Interviewer: How does the starting design, an antibody Fv, sit on its target, a phage head-tail adapter protein?

Target: MINAGDYNKKISIYQIEEKEDNDGFIAKKKVIVLEAFSKIKTTKGYTLIANGSDFEKAYTNFTIRYSKKVEEAYYNSDRNVYVEYKDKIYTIEYLNNIDEANIELEMQCKRVTK

Starting design: VH: QVQLQESGPGLVKPSETLSLTCTVSGFSIDDQSSHWVRQAPGKGLEWLGVINISGGTNYNTPFTSRLTISVDTSKNQFSLKLSSVTAADTAVYYCARGNNRRLSHWGQGTLVTVSS VL: EIVLTQSPDFQSVTPKEKVTITCRASQSVGRMFHWYQQKPDQSPKLLIKHRSILSSGIPSRFSGSGSGTDFTLTINSLEAEDAATYYCQQGLGLPLTFGQGTKLEIK

Computed backbone of the complex, before any changes:
């Protein structure tokens, strides 16, 4: 069951495309997949000691109502799919269509920090 | 359209450091994750590690103490260093790109032989 | 670490036959499961992504299926150019892992 009041955080889901303009030059362009209202849950991460990297940092889970556009972008693209929330940018690491029910999409996202 | 080319010495002495560079042409390195995979002669594929667009790395467990993957965005290149090599490190080394979990574009591979 | 076991290791096949290659994962990998093709003296090429989605430019005679731990690659009318080694790969867990490969040769 979806509670409409729980979805109150506006996010932008997008990809970066390189497109040739009318003059033949290549430019990067932010291409919006969906602007949506989301639930947000931050899960504390844990450190993987054995491999010497910080791969299992904290994830931020964005849950939106089902969107075929988002599902297709994630599964069909060979590029990263991004989520922007306020001034923060994330990549979608995992997409979960909860129970395959086409009701909600859970996006397990990792913060892009540069 | 996207092209990946491995470069580096084809022969490395035991105990030394294997160093390879992957040059990316066509599109910018910033939009995909960068992987290294190797294949010993007559054997299967072995994933070595990834560096994501944020600079975070993940290395396969046997290589965590010996492997470094890095990016030079100004040259549109990423690299591999594998220290303390032995004959068991003889393989064709591939660079590859994609997202963090799938490898959509592969270089042609370069054979590195570890021999005295 | 998630282990992928392919079957068979090797298969000699006649053109136009239907060919089936299987891959079993040591735990469920869901839709984070992919197939690669490596022709002799070439680098691997992404063939099928997320169990069943053909990569760009891959002929429709290739198909993928499966769920959970058991996955199948099918070639519905083998062409001579399909002689290659096929690898499955899981993307759910790190490290990423490949199956040991299945080599197809033409009789």
């Amino acid at each position: 069951m979806i509670n409409a009041g729980d979805y109150n955080k506006k996010i932008s889901i997008y990809q970066i495309e390189e497109k040739e303009d009318n003059d033949g030059f290549i430019a990067k362009k932010k291409v919006i997949v969906l602007e949506a209202f989301s639930k947000i849950k931050t899960t504390k991460g844990y450190t993987l000691i054995a491999n010497g990297s910080d791969f299992e940092k904290a994830y931020t889970n964005f849950t939106i109502r089902y969107s075929k556009k988002v599902e297709e972008a994630y599964y069909n693209s060979d590029r990263n799919v991004y989520v922007e929330y306020k001034d923060k940018i994330y990549t979608i690491e995992y997409l979960n269509n909860i129970d395959e029910a086409n009701i909600e999409l859970e996006m397990q996202c990792k913060r892009v920090t540069k | 359209q996207v092209q990946l080319q491995e470069s580096g010495p084809g022969l490395v002495k035991p105990s030394e450091t294997l160093s390879l560079t992957c040059t990316v042409s066509g599109f910018s390195i910033d939009d995909q994750s960068s992987h290294w995979v190797r294949q010993a002669p007559g054997k299967g594929l072995e994933w070595l590690g990834v560096i994501n667009i944020s600079g975070g790395t993940n290395y396969n467990t046997p290589f965590t103490s010996r492997l470094t993957i890095s990016v030079d965005t100004s040259k549109n290149q990423f690299s591999l260093k594998l220290s303390s090599v032995t004959a068991a490190d003889t393989a064709v080394y591939y660079c590859a790109r994609g997202n963090n979990r799938r490898l959509s574009h592969w270089g042609q591979g370069t054979l590195v032989t570890v021999s005295s | 670490e998630i282990v992928l076991t392919q079957s068979p290791d090797f298969q000699s096949v006649t053109p136009k036959e239907k060919v089936t290659i299987t891959c079993r994962a040591s735990q469920s990998v869901g839709r984070m499961f992919h197939w690669y093709q490596q022709k002799p003296d070439q680098s691997p090429k992404l063939l099928i992504k997320h169990r069943s989605i053909l990569s760009s430019g891959i002929p429709s005679r290739f198909s993928g299926s499966g769920s959970g731990t058991d996955f199948t690659l099918t070639i519905n009318s083998l062409e001579a150019e399909d002689a290659a080694t096929y690898y499955c790969q899981q993307g759910l867990g790190l490290p990423l892992t490949f199956g040991q490969g299945t080599k197809l040769e033409i009789k």

Designer: The heavy chain (HC) lays CDR-H1 against target Glu18, Lys28 and Arg79, CDR-H2 against Tyr82 and Val112, and CDR-H3 against Asp78 and Glu93. The light chain (LC) covers target Tyr75 and Tyr94. Numbering runs sequentially along each chain. All structures and binding outcomes here come from computation, and none is measured.

Interviewer: What does HC p.Gly98Arg do?

Designer: This CDR-H3 glycine only grazes target Asp78. The mutation ranks lower than the start. No reliable pose emerges, so I can only suspect that arginine lacks room, despite the nearby acid.

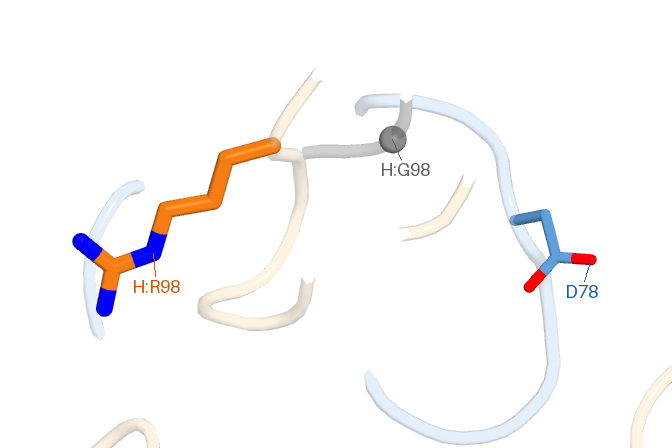
HC p.Gly98Arg beside target Asp78, with the old residue gray, the new one orange and target residues blue. Dashes in these pictures mark polar contacts in a single prediction; the description keeps to bonds found in a majority of the models.

Interviewer: And HC p.Ser54Pro, in CDR-H2?

Designer: The serine rests on target Val112. Proline is predicted to be neutral, so the start remains the current lead. It touches target Val112 and Lys114, but HC Ile53 loses Val112, and the gains and losses may cancel.

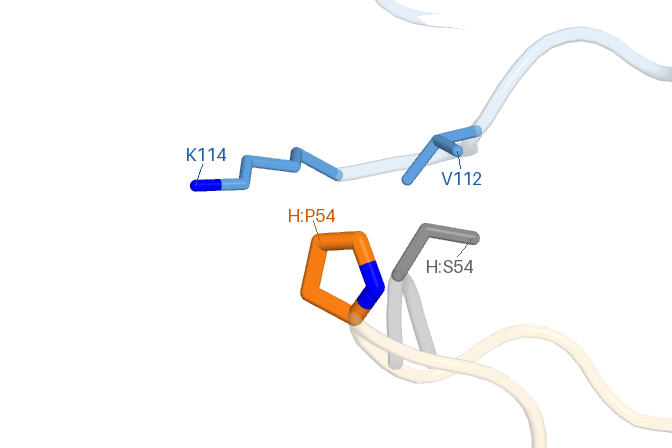
HC p.Ser54Pro with target Val112 and Lys114, the old binder laid onto the new pose.

Interviewer: How does HC p.Ser33Val fare?

Designer: This CDR-H1 serine lightly brushes target Asn80. Predicted binding is weaker with valine. The variant cannot be placed with confidence, which leaves the cause open, though a branched, nonpolar side chain may fit poorly here.

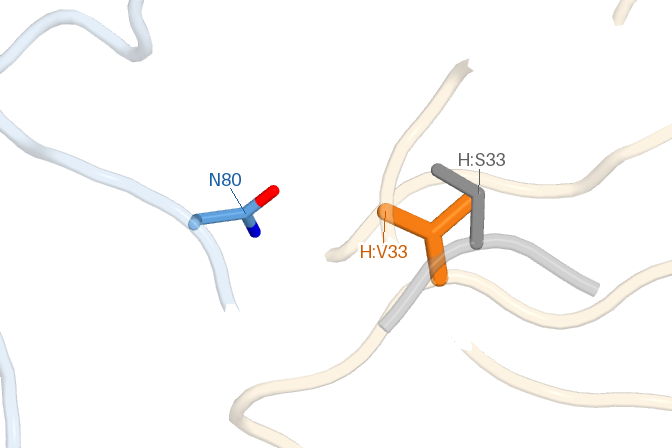
HC p.Ser33Val beside target Asn80.

Interviewer: What about LC p.Arg31Trp?

Designer: The CDR-L1 arginine forms a salt bridge with target Glu71 and lies against Tyr75. Tryptophan ranks lower. Its pose is uncertain, but losing a positive charge near target acids is a plausible cost.

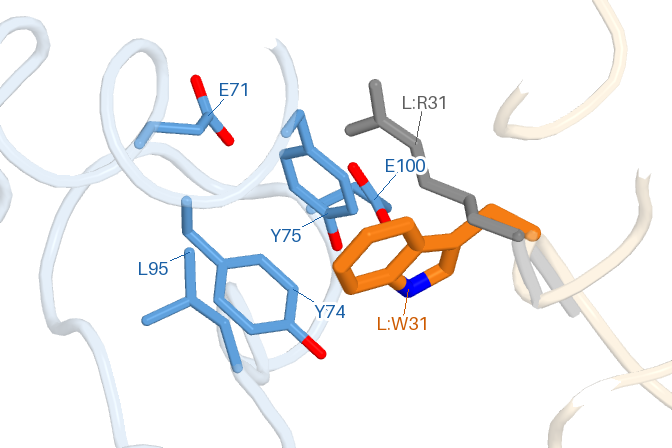
LC p.Arg31Trp laid onto the earlier pose, with target Glu71, Tyr74, Tyr75, Leu95 and Glu100.

Interviewer: What happens with HC p.Asn52Asp?

Designer: This CDR-H2 asparagine just reaches target Lys110. The variant ranks far higher and becomes the current lead. Aspartate forms a salt bridge with that lysine, probably helping by adding charge without bulk. Elsewhere, the HC Asp31 backbone hydrogen-bonds to target Asn80 and LC Ile53 meets target Tyr75, while LC Arg31 loses its bridge to target Glu71.

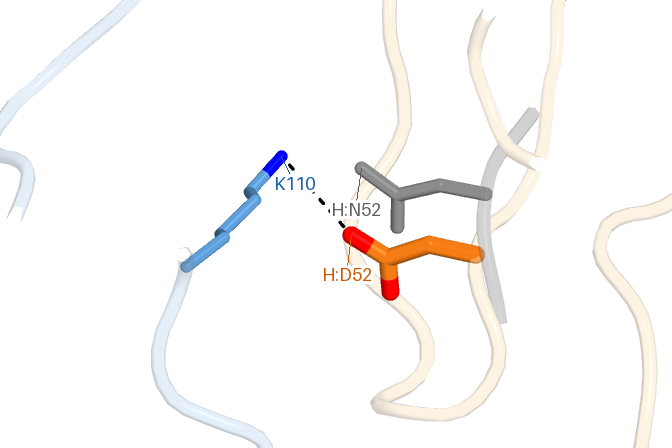
HC p.Asn52Asp beside target Lys110.

Interviewer: On that background, what does HC p.Asn100Ile do?

Designer: The CDR-H3 asparagine lies against target Glu93 and hydrogen-bonds to it. The mutation is predicted to be deleterious. Isoleucine keeps the contact but loses the bond, suggesting that this spot prefers a polar side chain. HC Ser54 also leaves target Val112, although LC Arg31 regains target Glu71.

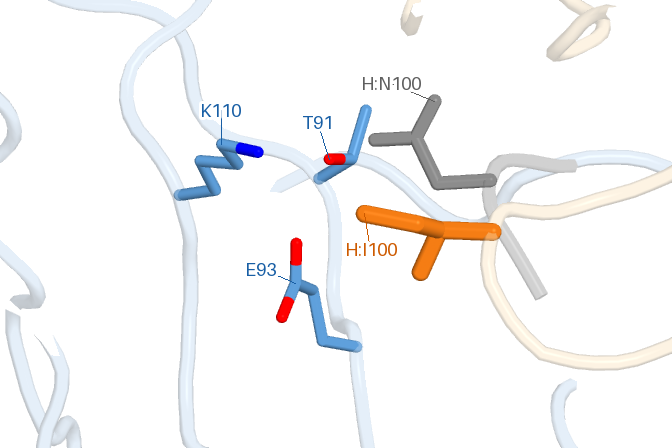
HC p.Asn100Ile with target Thr91, Glu93 and Lys110.

Interviewer: And HC p.Gly56Asp?

Designer: This CDR-H2 glycine has no stable contact with the target. Aspartate is predicted to strengthen binding and joins HC Asp52 in the current lead. It forms salt bridges with target Lys57 and Lys110, likely improving the charge match to this basic patch. HC Ser54 trades its contact with target Val112 for a hydrogen bond to the Thr113 backbone.

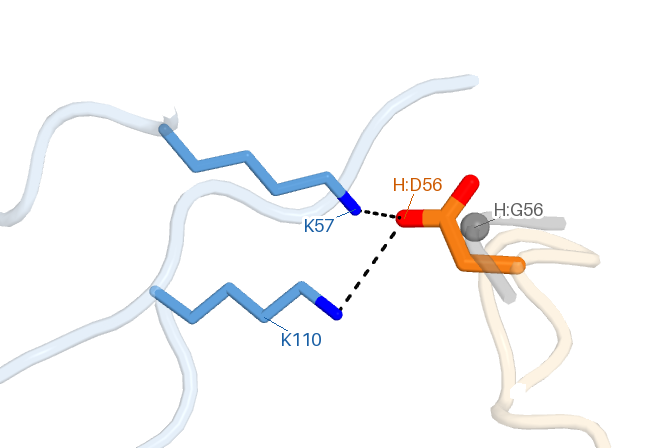
HC p.Gly56Asp with target Lys57 and Lys110.

Interviewer: How does LC p.Leu92Ile compare?

Designer: The CDR-L3 leucine sits against target Tyr94. The variant ranks about level and is not kept. Isoleucine retains that tyrosine and adds target Ile49, so either hydrophobic shape seems adequate.

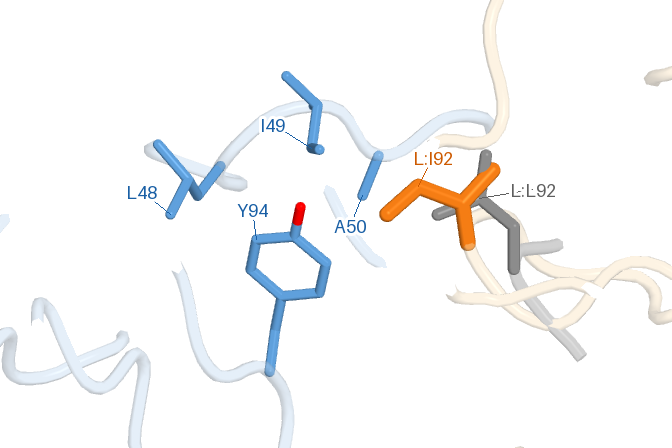
LC p.Leu92Ile with target Leu48, Ile49, Ala50 and Tyr94.

Interviewer: What does LC p.Arg31Trp do in the current lead?

Designer: Here the arginine rests on target Tyr75 without the Glu71 bridge. Predicted binding is far weaker. Tryptophan also touches Tyr75, and HC Arg101 gains a hydrogen bond to target Tyr59, so the contacts do not explain the drop. A preference for positive charge near target Glu71 and Glu100 would fit both trials.

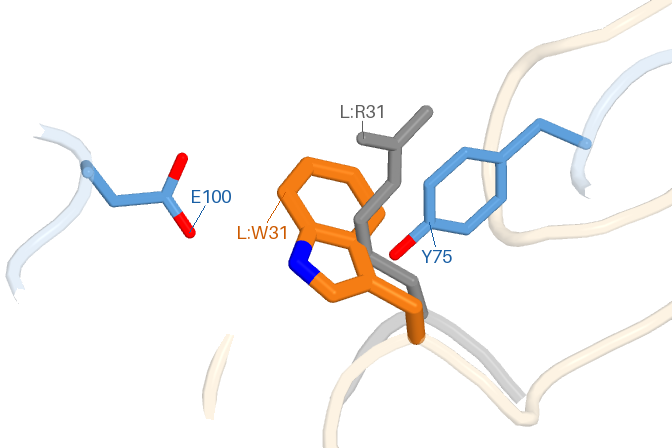
LC p.Arg31Trp with target Tyr75 and Glu100.

Interviewer: What about HC p.Asn100His?

Designer: The asparagine still hydrogen-bonds to target Glu93. Histidine is predicted to be neutral, so asparagine stays. The ring contacts target Tyr74 and bonds to the backbones of Tyr74, Ser77 and Arg79. HC Asn99 picks up target Asp78 and Asn80, while HC Arg101 loses a salt bridge to target Glu93. Set beside isoleucine, this suggests that the ability to hydrogen-bond matters more than the particular partner.

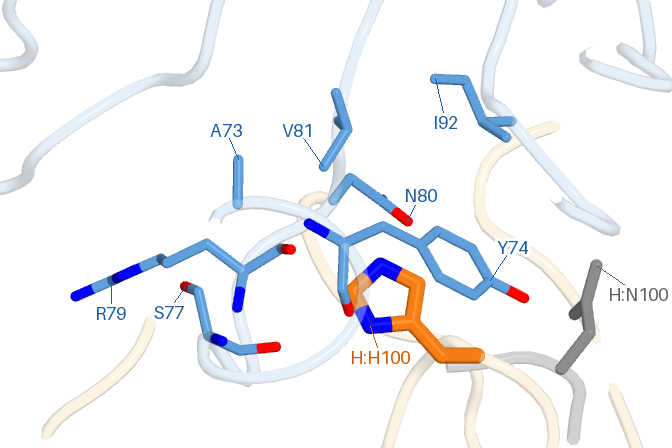
HC p.Asn100His with target residues including Tyr74, Ser77, Arg79 and Asn80, the old binder laid onto the new pose.

Interviewer: And LC p.Leu96Pro?

Designer: This CDR-L3 leucine makes no lasting target contact. Predicted binding is essentially unchanged, and leucine stays. Proline does not engage the target either, which may explain the tolerance. Nearby contacts shuffle: HC Asn99 gains target Arg79 and Asn80, and HC Asn100 meets target Tyr74 but loses its bond to Glu93.

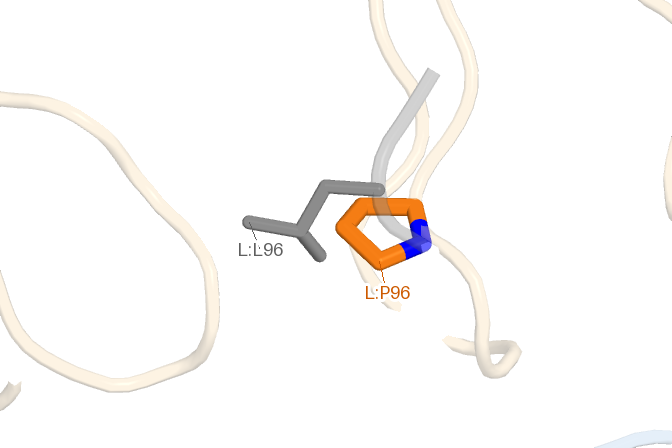
LC p.Leu96Pro, with no target residue close enough to draw.

Interviewer: How does LC p.Leu94Arg fare?

Designer: This leucine, also in CDR-L3, touches target Ser53. Arginine ranks about the same and is not carried forward. It forms a salt bridge with target Glu56, perhaps an even exchange for the lost packing.

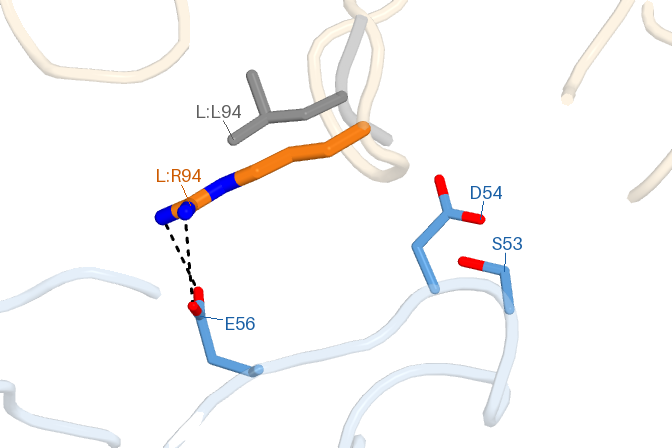
LC p.Leu94Arg with target Ser53, Asp54 and Glu56.

Interviewer: What happens with HC p.Asp31Leu?

Designer: The CDR-H1 aspartate pairs with target Arg79 and bonds through its backbone to Asn80, while sitting near the like-charged Glu18. Leucine ranks higher and enters the current lead. It keeps the backbone bond and nestles against target Ile16, Glu18 and Lys28. Relief of repulsion and added packing probably outweigh the lost salt bridge. HC Val50 also gains target Phe55, and HC Arg101 gains target Asp54 and Tyr59.

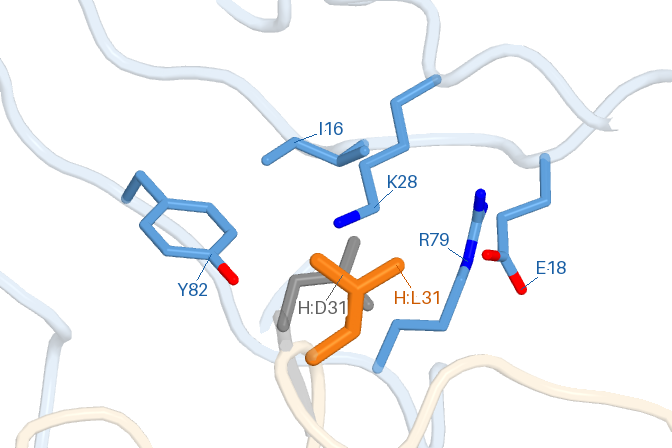
HC p.Asp31Leu with target Ile16, Glu18, Lys28, Arg79 and Tyr82.

Interviewer: And HC p.Arg102Lys?

Designer: This CDR-H3 arginine forms a salt bridge with target Asp78 and a hydrogen bond to the Ser77 backbone. The mutation is predicted to be neutral and is not kept. Lysine holds the bridge without the bond, and HC Phe27 gains contact with target Glu18. Positive charge seems to be the main need.

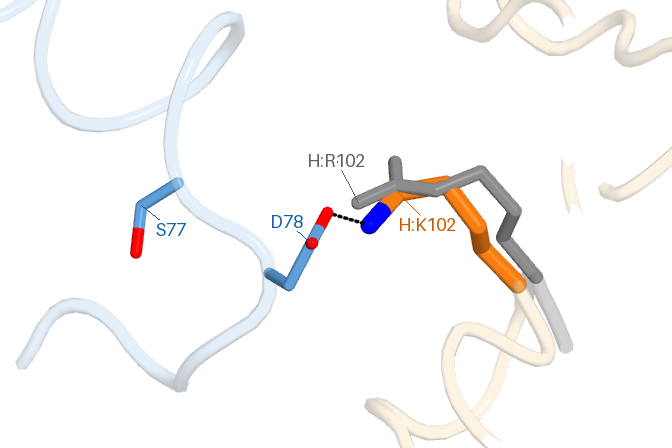
HC p.Arg102Lys with target Ser77 and Asp78.

Interviewer: What does LC p.His50Glu do?

Designer: The CDR-L2 histidine lies against target Tyr74 and Tyr75. Glutamate is predicted to weaken binding greatly. It keeps only Tyr75, and HC Phe27, Val50 and Ser54 lose their packing against target Arg79, Phe55 and Thr113, respectively. A ring probably suits the tyrosines better than a carboxylate, which is costly to shield from water.

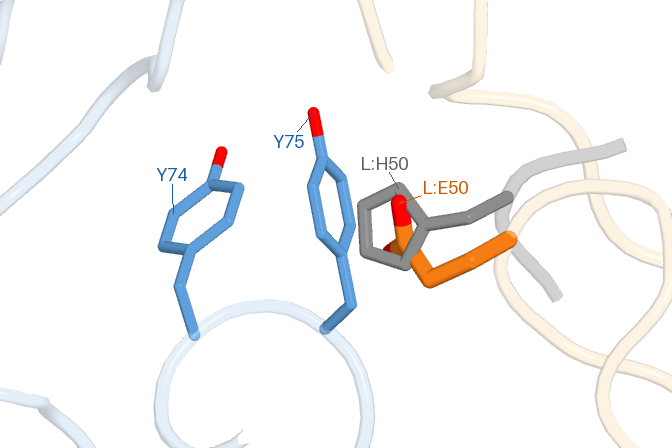
LC p.His50Glu with target Tyr74 and Tyr75.

Interviewer: Which design ranks highest overall?

Designer: The one carrying HC p.Asp31Leu/p.Asn52Asp/p.Gly56Asp, with LC unchanged. It ranks far higher than the start, and its interface is confidently predicted.

Final design: VH: QVQLQESGPGLVKPSETLSLTCTVSGFSIDLQSSHWVRQAPGKGLEWLGVIDISGDTNYNTPFTSRLTISVDTSKNQFSLKLSSVTAADTAVYYCARGNNRRLSHWGQGTLVTVSS VL: EIVLTQSPDFQSVTPKEKVTITCRASQSVGRMFHWYQQKPDQSPKLLIKHRSILSSGIPSRFSGSGSGTDFTLTINSLEAEDAATYYCQQGLGLPLTFGQGTKLEIK

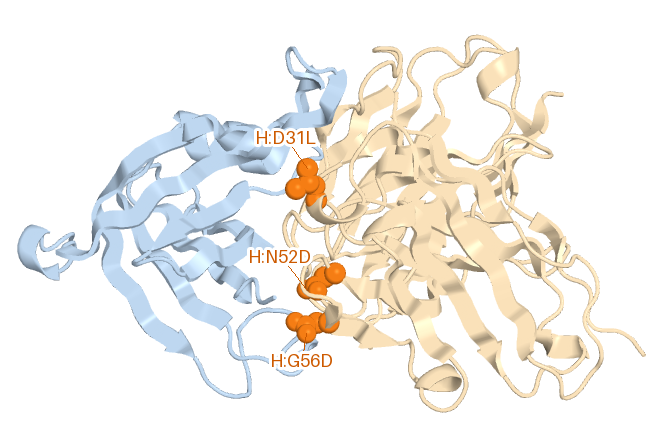
The whole final complex, target pale blue and binder pale orange, with side chains that differ from the start as orange spheres.

Interviewer: So what does this target want from a binder?

Designer: The predictions favor acids at HC 52 and 56, facing the target's Lys57 and Lys110 patch, and a hydrophobic side chain at HC 31, beside target Ile16 and Glu18. In CDR-H3, they favor a hydrogen-bonding residue at HC 100 and accept arginine or lysine at HC 102, opposite target Asp78. They also favor keeping LC Arg31 and His50 around target Tyr75, while leucine or isoleucine serves at LC 92 against target Tyr94.

They disfavor arginine at HC 98, valine at HC 33 and isoleucine at HC 100. The largest predicted penalties come from tryptophan at LC 31 and glutamate at LC 50.